# Tuning an antibody interface against Death on curing protein

The starting design is an antibody Fv that sits across helices and loops of the bacterial Death on curing protein.

Target: MSEPRWLTRLMIDTIHAELIAEHGGAHSLREGGDQLVGSALDRPRNRLAYVPDADIASLTAALLFGLVKNHGYVDGNKRVGFASAATFLLLNGRLLTASEVEAYDAVIAITQDRLTEDGLTGWLRQHTTG

Starting design: VH: QVQLQESGPGLVAPSQSLSITCTVSGFSLTSYVINWVRQPPGKGLEWLGMIDSDDKTYYNSALKSRLSISKDNSKSQVFLKMNSLHTDDTARYYCARNADGFMEYWGQGTTLTVSS VL: DIVLTQSPASLSASVGETVTITCRASGNVSFALAWYQQKQGKSPQLLVYYASILADGVPSRFSGSGSGTQYSLKINSLQPDDFGSYYCQHLYTIPLTFGGGTKLEIK

Folding the sequences together gives this model.
């Protein structure tokens, strides 16, 4: 796989601001939240460094799982996680083939510990075309 | 060079079925997504569905019960089938291939008229 | 399903003017938005992808912008060849719906 196009912190913060504008909630970060968002954003690049043959689904799972679980924002972490995953996939030429309902159910399963990061990788492989 | 060309029956009676073929060249159907889009006369574009490289299909929810998309990779052909035709299905039908997730390559389209 | 609302539905402008067409999504599409141009009797052509990136061969007088639910296509210094219809499309989740279109007529 060629070098992925990476999301920037500005892109993720913009996605968050737009989702708060649409759905309500606090714009702010939690105590230590800046580092938690940054850590989640770094996960895909770090994974590729340790697993050079990681596919785009594995990198996307690292991002999505990290954003949801690290919970760096006060509000909107689930929506930011999914929107960032969709944006990352398309930035790399891949379409997400999940419906809104399927996406919501997957993210809820992450928060309820019913879906592991490896399980999310499998889910993304099944819901990404290209 | 990437090319797509649609072909179909032109004129079909109501309640019958439609089959339109998209013949492609310059790329393999095993590596790319093909979309179907239609446009009624004087109206806008409507996404009908797509078939991916692994033969998975996805449809416009309003039309899902009447649509079927399939392909034959060895013949470089993608098929759109639609049952129970209405006069409202009169449109120009396009196939389009993705480039980097977006529909960059379009066929010229083929016109279907549904009339008694 | 995400619904895209384009405005205006039609627009008349003179050569040399600047025009802006808008596309509003019923839910966030996170930059997963494309713009197409369709000239009378022709197939659609991709103009802009990923909200703001010009497709190959598209003149720099076209530009796309926006984020979240609000997107725009701007055409600076209109040329006679620019008249036709313009459509937005989202690629965020299935189904991949189009906007209703904007017809651009040259005065």

Structures and binding changes alike come from a computational model, not from measurement. Binder residues carry H: or L: for the heavy or light chain, target residues have no prefix, and numbering is sequential along each chain.

The light chain covers the helices, with CDR-L1 beside Leu19 and Glu22, CDR-L2 over Leu90 and Leu91, and CDR-L3 against Phe82. The heavy chain mainly meets Thr97 and the C-terminal tail around Thr129. Each design modifies the parent, meaning the best design so far.

## Design 1

The first substitutions are L:Tyr50→Ile/L:Tyr92→Arg. In CDR-L2, L:Tyr50 rests against Met11, Thr87, Leu90 and Leu91 and hydrogen-bonds to the Thr87 backbone. In CDR-L3, L:Tyr92 covers Phe82, Ala83 and Ala86.

Where both changes are made, predicted affinity climbs, and this becomes the parent. L:Ile50 keeps the leucine contacts, while L:Arg92 only grazes its patch. CDR-L1 gains contact with Met11, Thr14 and Ile15 as CDR-L3 loses some of its hold. Removing the rings may let the light chain settle differently, though this comparison cannot apportion credit.

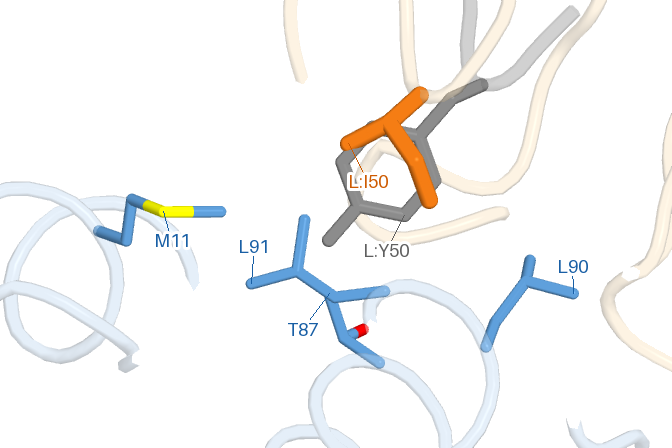
L:Tyr50→Ile is shown with the old side chain gray, the new one orange, and target residues Met11, Thr87, Leu90 and Leu91 blue. Dashes in these pictures mark polar contacts in a single prediction; the text goes by what most predictions agree on, which may be fewer bonds.

## Design 2

Next comes L:Asn28→Arg/L:Leu96→Phe. L:Asn28, in CDR-L1, touches Leu19 and hydrogen-bonds to the Glu18 backbone; L:Leu96, in CDR-L3, meets Leu95.

The model suggests that the pair leaves affinity lower than before, so the parent stays. L:Arg28 retains those interactions and adds a salt bridge to Glu22, and L:Phe96 still meets Leu95. The contacts do not explain the decline.

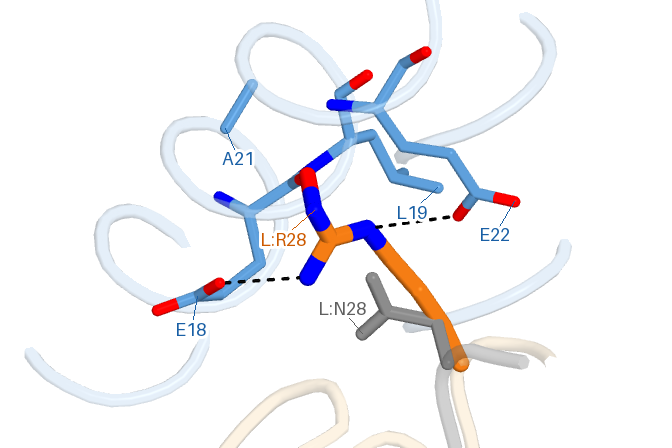
L:Asn28→Arg appears beside the target's Glu18, Leu19 and Glu22.

## Design 3

L:Leu91→Asn/L:Leu96→Arg replaces CDR-L3 leucines that lie against Leu90 and Leu95, respectively.

Carrying these, the binder is greatly impaired in predicted binding, and neither is kept. The model cannot place it reliably on the target. Polar and charged groups probably pay a penalty for shedding water beside the target's leucines.

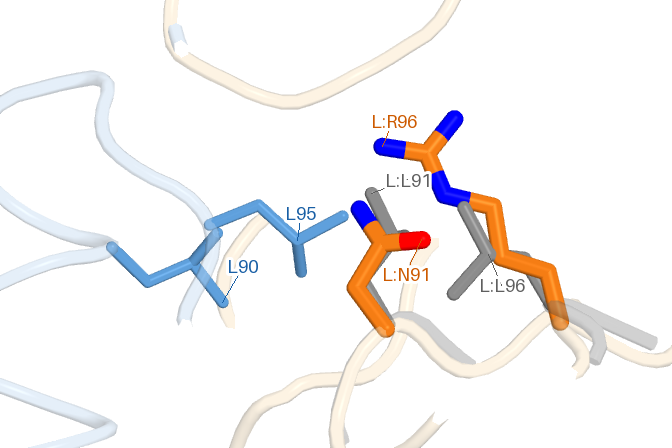
L:Leu91→Asn/L:Leu96→Arg is drawn with the target's Leu90 and Leu95.

## Design 4

In H:Asp52→Tyr/L:Leu96→Ile, the outgoing CDR-H2 aspartate touches Thr129, and the leucine touches Leu95.

Binding is expected to decrease sharply relative to the parent, which is retained. No dependable binding arrangement emerges. A bulky ring might crowd the tail, or isoleucine's branching might fit poorly beside Leu95.

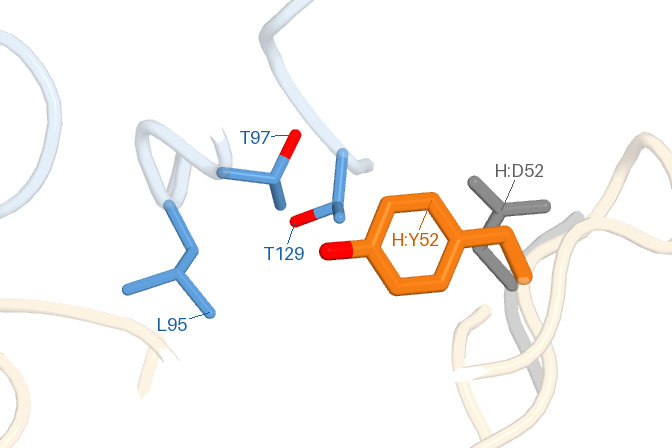
H:Asp52→Tyr is overlaid on the parent's pose near the target's Leu95, Thr97 and Thr129.

## Design 5

This design makes H:Tyr58→Phe/L:Ile94→Leu. The CDR-H2 tyrosine lies against Thr97 and Thr129, and the CDR-L3 isoleucine also meets Thr97.

Applied to the parent, the pair favors modelled binding and is carried forward. Both new side chains keep the same partners, so the contacts offer no explanation. Dropping a hydroxyl and moving a branch point may refine the fit around Thr97, but their effects are not separated.

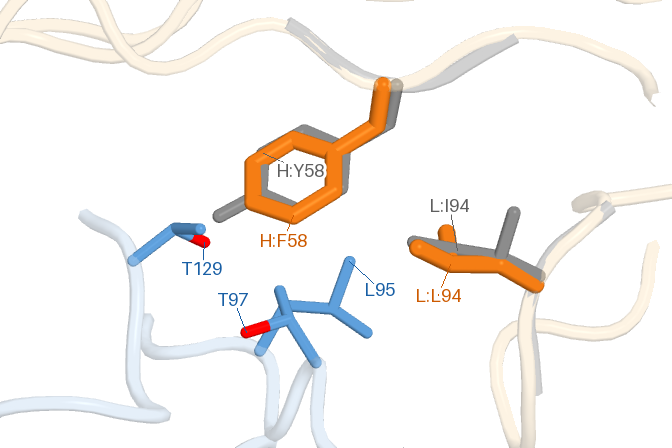
H:Tyr58→Phe/L:Ile94→Leu is shown with the target's Leu95, Thr97 and Thr129.

## Design 6

The substitutions are L:Asn28→His/L:Thr93→Val. In this parent, L:Asn28 contacts Leu19, while L:Thr93 in CDR-L3 just brushes Glu100.

We'd expect this variant's binding to be much weaker than the parent's, so it is dropped. L:His28 reaches Glu18, Leu19 and Glu22, and L:Val93 remains marginal. Across the interface, H:Asp52 and H:Phe58 lose Thr129, which may reflect a shift of the whole Fv.

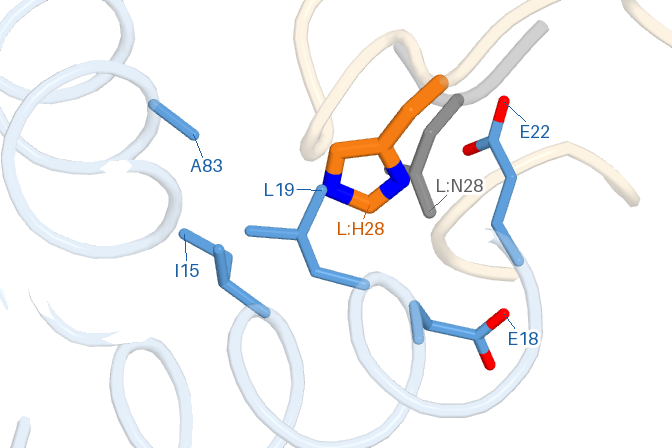
L:Asn28→His appears among the target's Ile15, Glu18, Leu19 and Glu22.

## Design 7

H:Val33→Ile/L:Ile50→Tyr changes a CDR-H1 valine that skims Thr129 and Gly130, along with the isoleucine over Leu90 and Leu91.

With these substitutions, predicted affinity falls steeply, and the parent stands. H:Ile33 contacts Thr129, L:Tyr50 adds Met11 and Thr87, and CDR-H2 gains hydrogen bonds to the tail's backbone. However, L:Tyr49 loses its hydrogen bond to Arg5, and L:Leu96 leaves Leu95. These light-chain losses may outweigh the gains.

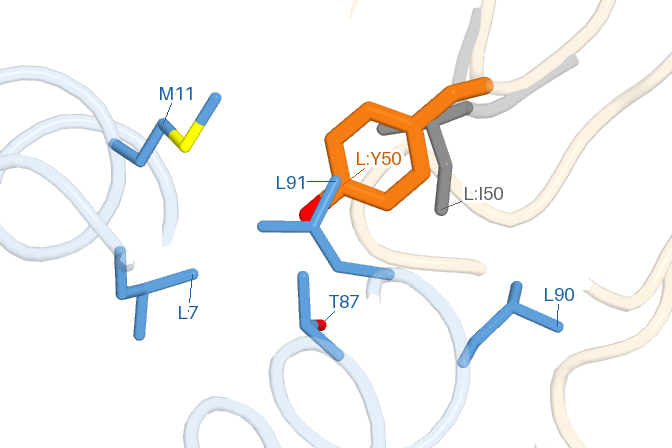
L:Ile50→Tyr is drawn with the target's Leu7, Met11, Thr87, Leu90 and Leu91.

## Design 8

L:Arg92→Tyr restores the starting residue where arginine now leans on Phe82.

The model suggests that this lowers affinity, so arginine stays. Tyrosine covers Phe82, Ala83 and Ala86, and CDR-H2 gains hydrogen bonds to the tail. Yet L:Ser30 loses Ile15, L:Tyr49 loses Arg5 and H:Phe58 loses Thr129. The ring's local fit seems to come at a cost elsewhere.

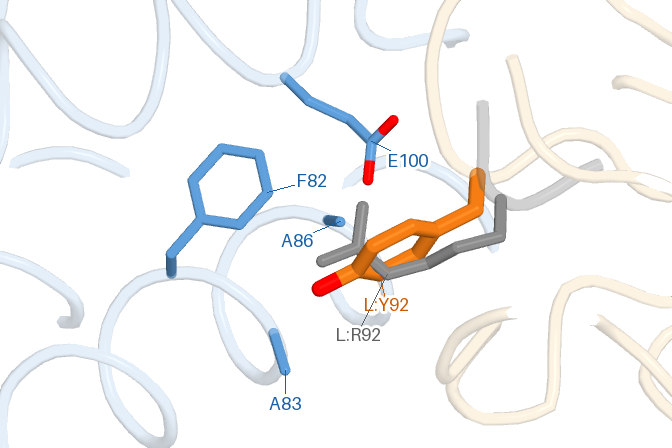
L:Arg92→Tyr is shown beside the target's Phe82, Ala83, Ala86 and Glu100.

## Design 9

L:Ile50→Tyr is now made alone, replacing the side chain that meets Leu90 and Leu91.

Carrying it, the binder is severely impaired in computed binding, and the parent is kept. Its position on the target is uncertain, so new contacts cannot be read. A compact aliphatic group plausibly suits this leucine patch better than a long aromatic one.

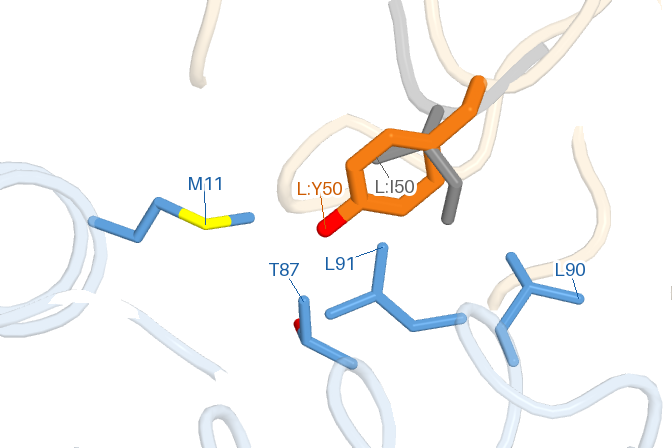
L:Ile50→Tyr appears with the target's Met11, Thr87, Leu90 and Leu91.

## Design 10

H:Phe102→Tyr/L:Asn28→His alters the CDR-H3 ring against Leu90 and the asparagine against Leu19.

Binding is expected to decrease greatly, and neither substitution is adopted. H:Tyr102 still meets Leu90. L:His28 hydrogen-bonds to Glu22 and the Glu18 backbone but leaves Leu19, while framework residue L:Ser67 loses its packing against Glu18. Those losses, or a hydroxyl beside nonpolar Leu90, could be responsible.

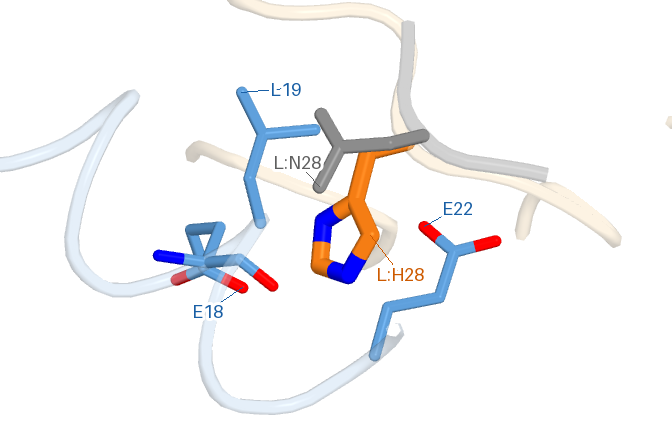
L:Asn28→His is drawn near the target's Glu18, Leu19 and Glu22.

## Design 11

H:Lys56→Arg exchanges a CDR-H2 lysine that hydrogen-bonds to the Gln126 backbone.

Applied to the parent, it favors predicted binding and is carried forward. Arginine bonds to the backbones of both Gln126 and Thr128. H:Val33 gains Gly130 and H:Asp52 hydrogen-bonds to Thr129, although H:Phe58 loses that threonine. The broad guanidinium group probably secures the tail by bridging backbone carbonyls while preserving the positive charge.

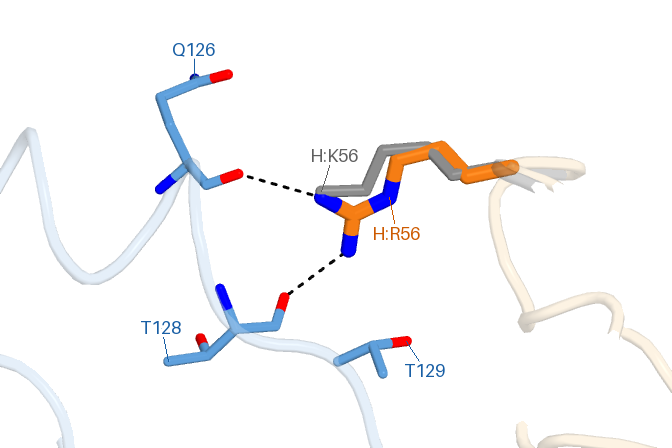
H:Lys56→Arg is shown with the target's Gln126, Thr128 and Thr129.

## Design 12

L:Arg92→Ile puts a branched hydrophobic residue in place of the arginine touching Phe82.

We'd expect weaker binding than the parent's, so it is set aside. Isoleucine meets Ala86 instead. Despite some gains elsewhere, L:Ser30 loses Ile15, and L:Asn28 loses Glu18 and now bonds to Glu22 through its own backbone. Both replacements for L:Arg92 cost the Ile15 contact, suggesting that arginine helps CDR-L1 stay seated.

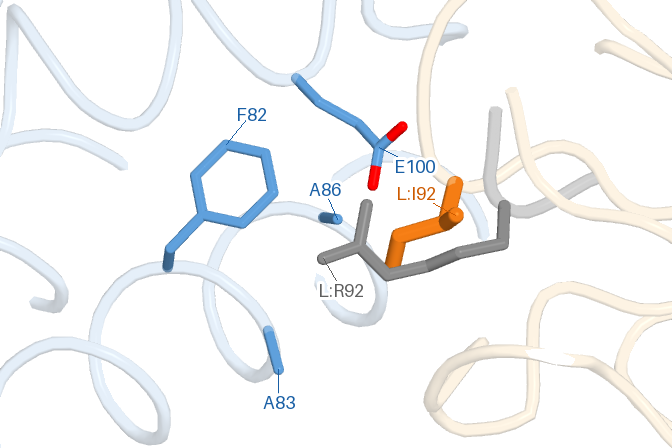
L:Arg92→Ile appears beside the target's Phe82, Ala83, Ala86 and Glu100.

## Design 13

Here the pair is L:Asn28→His/L:Ile50→Tyr. The asparagine contacts Glu18 and Leu19 and hydrogen-bonds to Glu22; the isoleucine covers Leu90 and Leu91.

Where both are replaced, modelled affinity drops a long way, and the parent remains. Histidine lacks the Glu22 bond. Tyrosine adds Met11 and Thr87, but L:Tyr49 loses Arg5 and L:Leu96 loses Leu95, as in design 7. The recurrence suggests that the ring displaces the light chain.

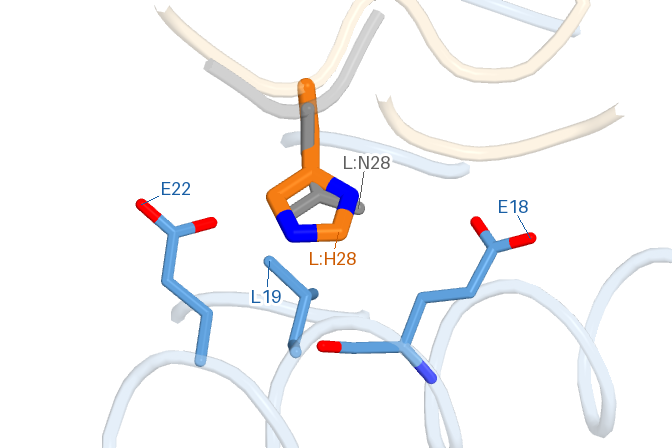
L:Asn28→His is shown against the target's Glu18, Leu19 and Glu22.

## Design 14

L:Ile50→Tyr/L:Thr93→Val changes the isoleucine on Leu90 and Leu91 and the threonine at the fringe of Glu100.

The model suggests far lower affinity and finds no convincing placement, so the parent is unchanged. Tyrosine alone has a similar effect in design 9, which leaves valine's contribution unknown.

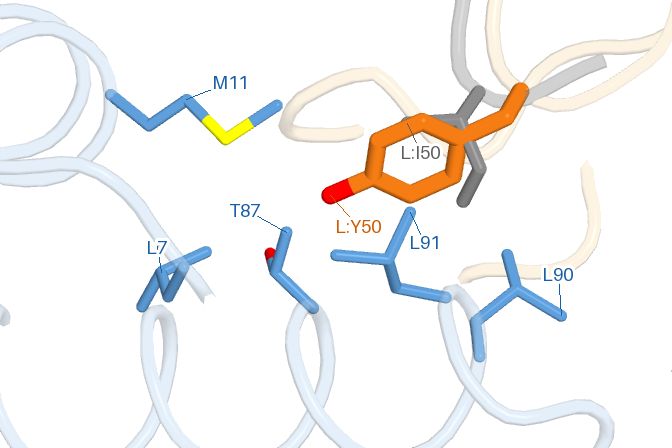
L:Ile50→Tyr is drawn among the target's Leu7, Met11, Thr87, Leu90 and Leu91.

## Design 15

L:Ile50→Tyr is made alone again at the Leu90 and Leu91 contact, now in a parent containing H:Arg56.

Carrying it, the binder is heavily impaired in predicted binding, with no trustworthy orientation, and isoleucine stays. The added hold on the tail apparently cannot compensate for the ring.

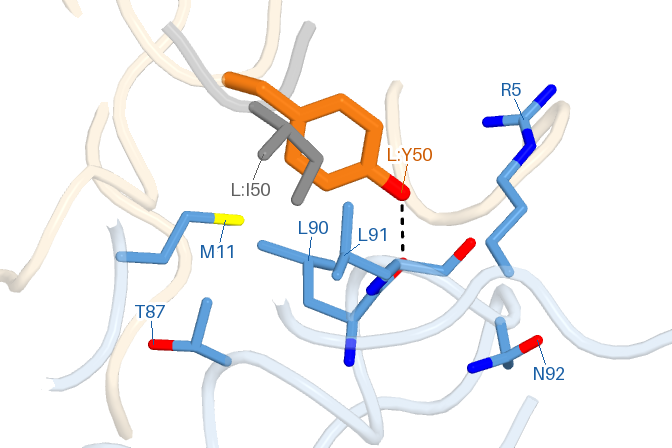
L:Ile50→Tyr appears near the target's Arg5, Met11, Thr87, Leu90 and Leu91.

## Design 16

L:Asn28→His, by itself, replaces the amide that touches Glu18 and Leu19 and hydrogen-bonds to Glu22.

Binding is expected to decrease relative to the parent, so asparagine is kept. Histidine touches Leu19 and Glu22 without that bond. Since histidine does bond to Glu22 in design 10, and arginine forms a salt bridge in design 2, asparagine's small size may matter more than any single bond.

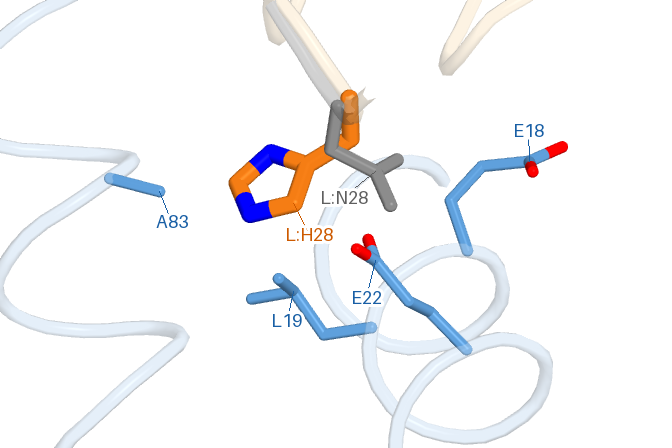
L:Asn28→His is shown with the target's Glu18, Leu19, Glu22 and Ala83.

## What this target wants from a binder

Design 11 is the best overall, with much stronger predicted binding than the start. It carries H:Lys56→Arg/H:Tyr58→Phe/L:Tyr50→Ile/L:Tyr92→Arg/L:Ile94→Leu.

Final design: VH: QVQLQESGPGLVAPSQSLSITCTVSGFSLTSYVINWVRQPPGKGLEWLGMIDSDDRTFYNSALKSRLSISKDNSKSQVFLKMNSLHTDDTARYYCARNADGFMEYWGQGTTLTVSS VL: DIVLTQSPASLSASVGETVTITCRASGNVSFALAWYQQKQGKSPQLLVYIASILADGVPSRFSGSGSGTQYSLKINSLQPDDFGSYYCQHLRTLPLTFGGGTKLEIK

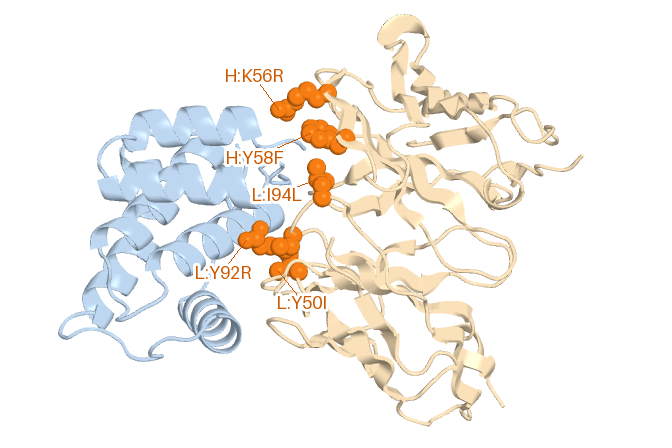
The final complex shows the target in pale blue, the binder in pale orange, and side chains that differ from the start as orange spheres.

The predictions favor a nonpolar center: L:Ile50, L:Leu91 and H:Phe102 around Leu90, with L:Leu96 and H:Met50 against Leu95. Beside it, H:Phe58 and L:Leu94 are favored as a pair at Thr97.

Around that center, they favor a small amide at L:28 facing Glu18, Leu19 and Glu22, arginine at L:92 beside Phe82, and arginine at H:56 donating hydrogen bonds to the tail's backbone, with H:Asp52 holding Thr129.

They argue most clearly against tyrosine at L:50, and also against histidine at L:28 and tyrosine or isoleucine at L:92. Polar groups in the center and a large ring at H:52 look unfavorable too, though these appear only in paired substitutions. Extra local contact often accompanies weaker predicted binding, so the model appears to prefer side chains that keep both the helices and the tail engaged.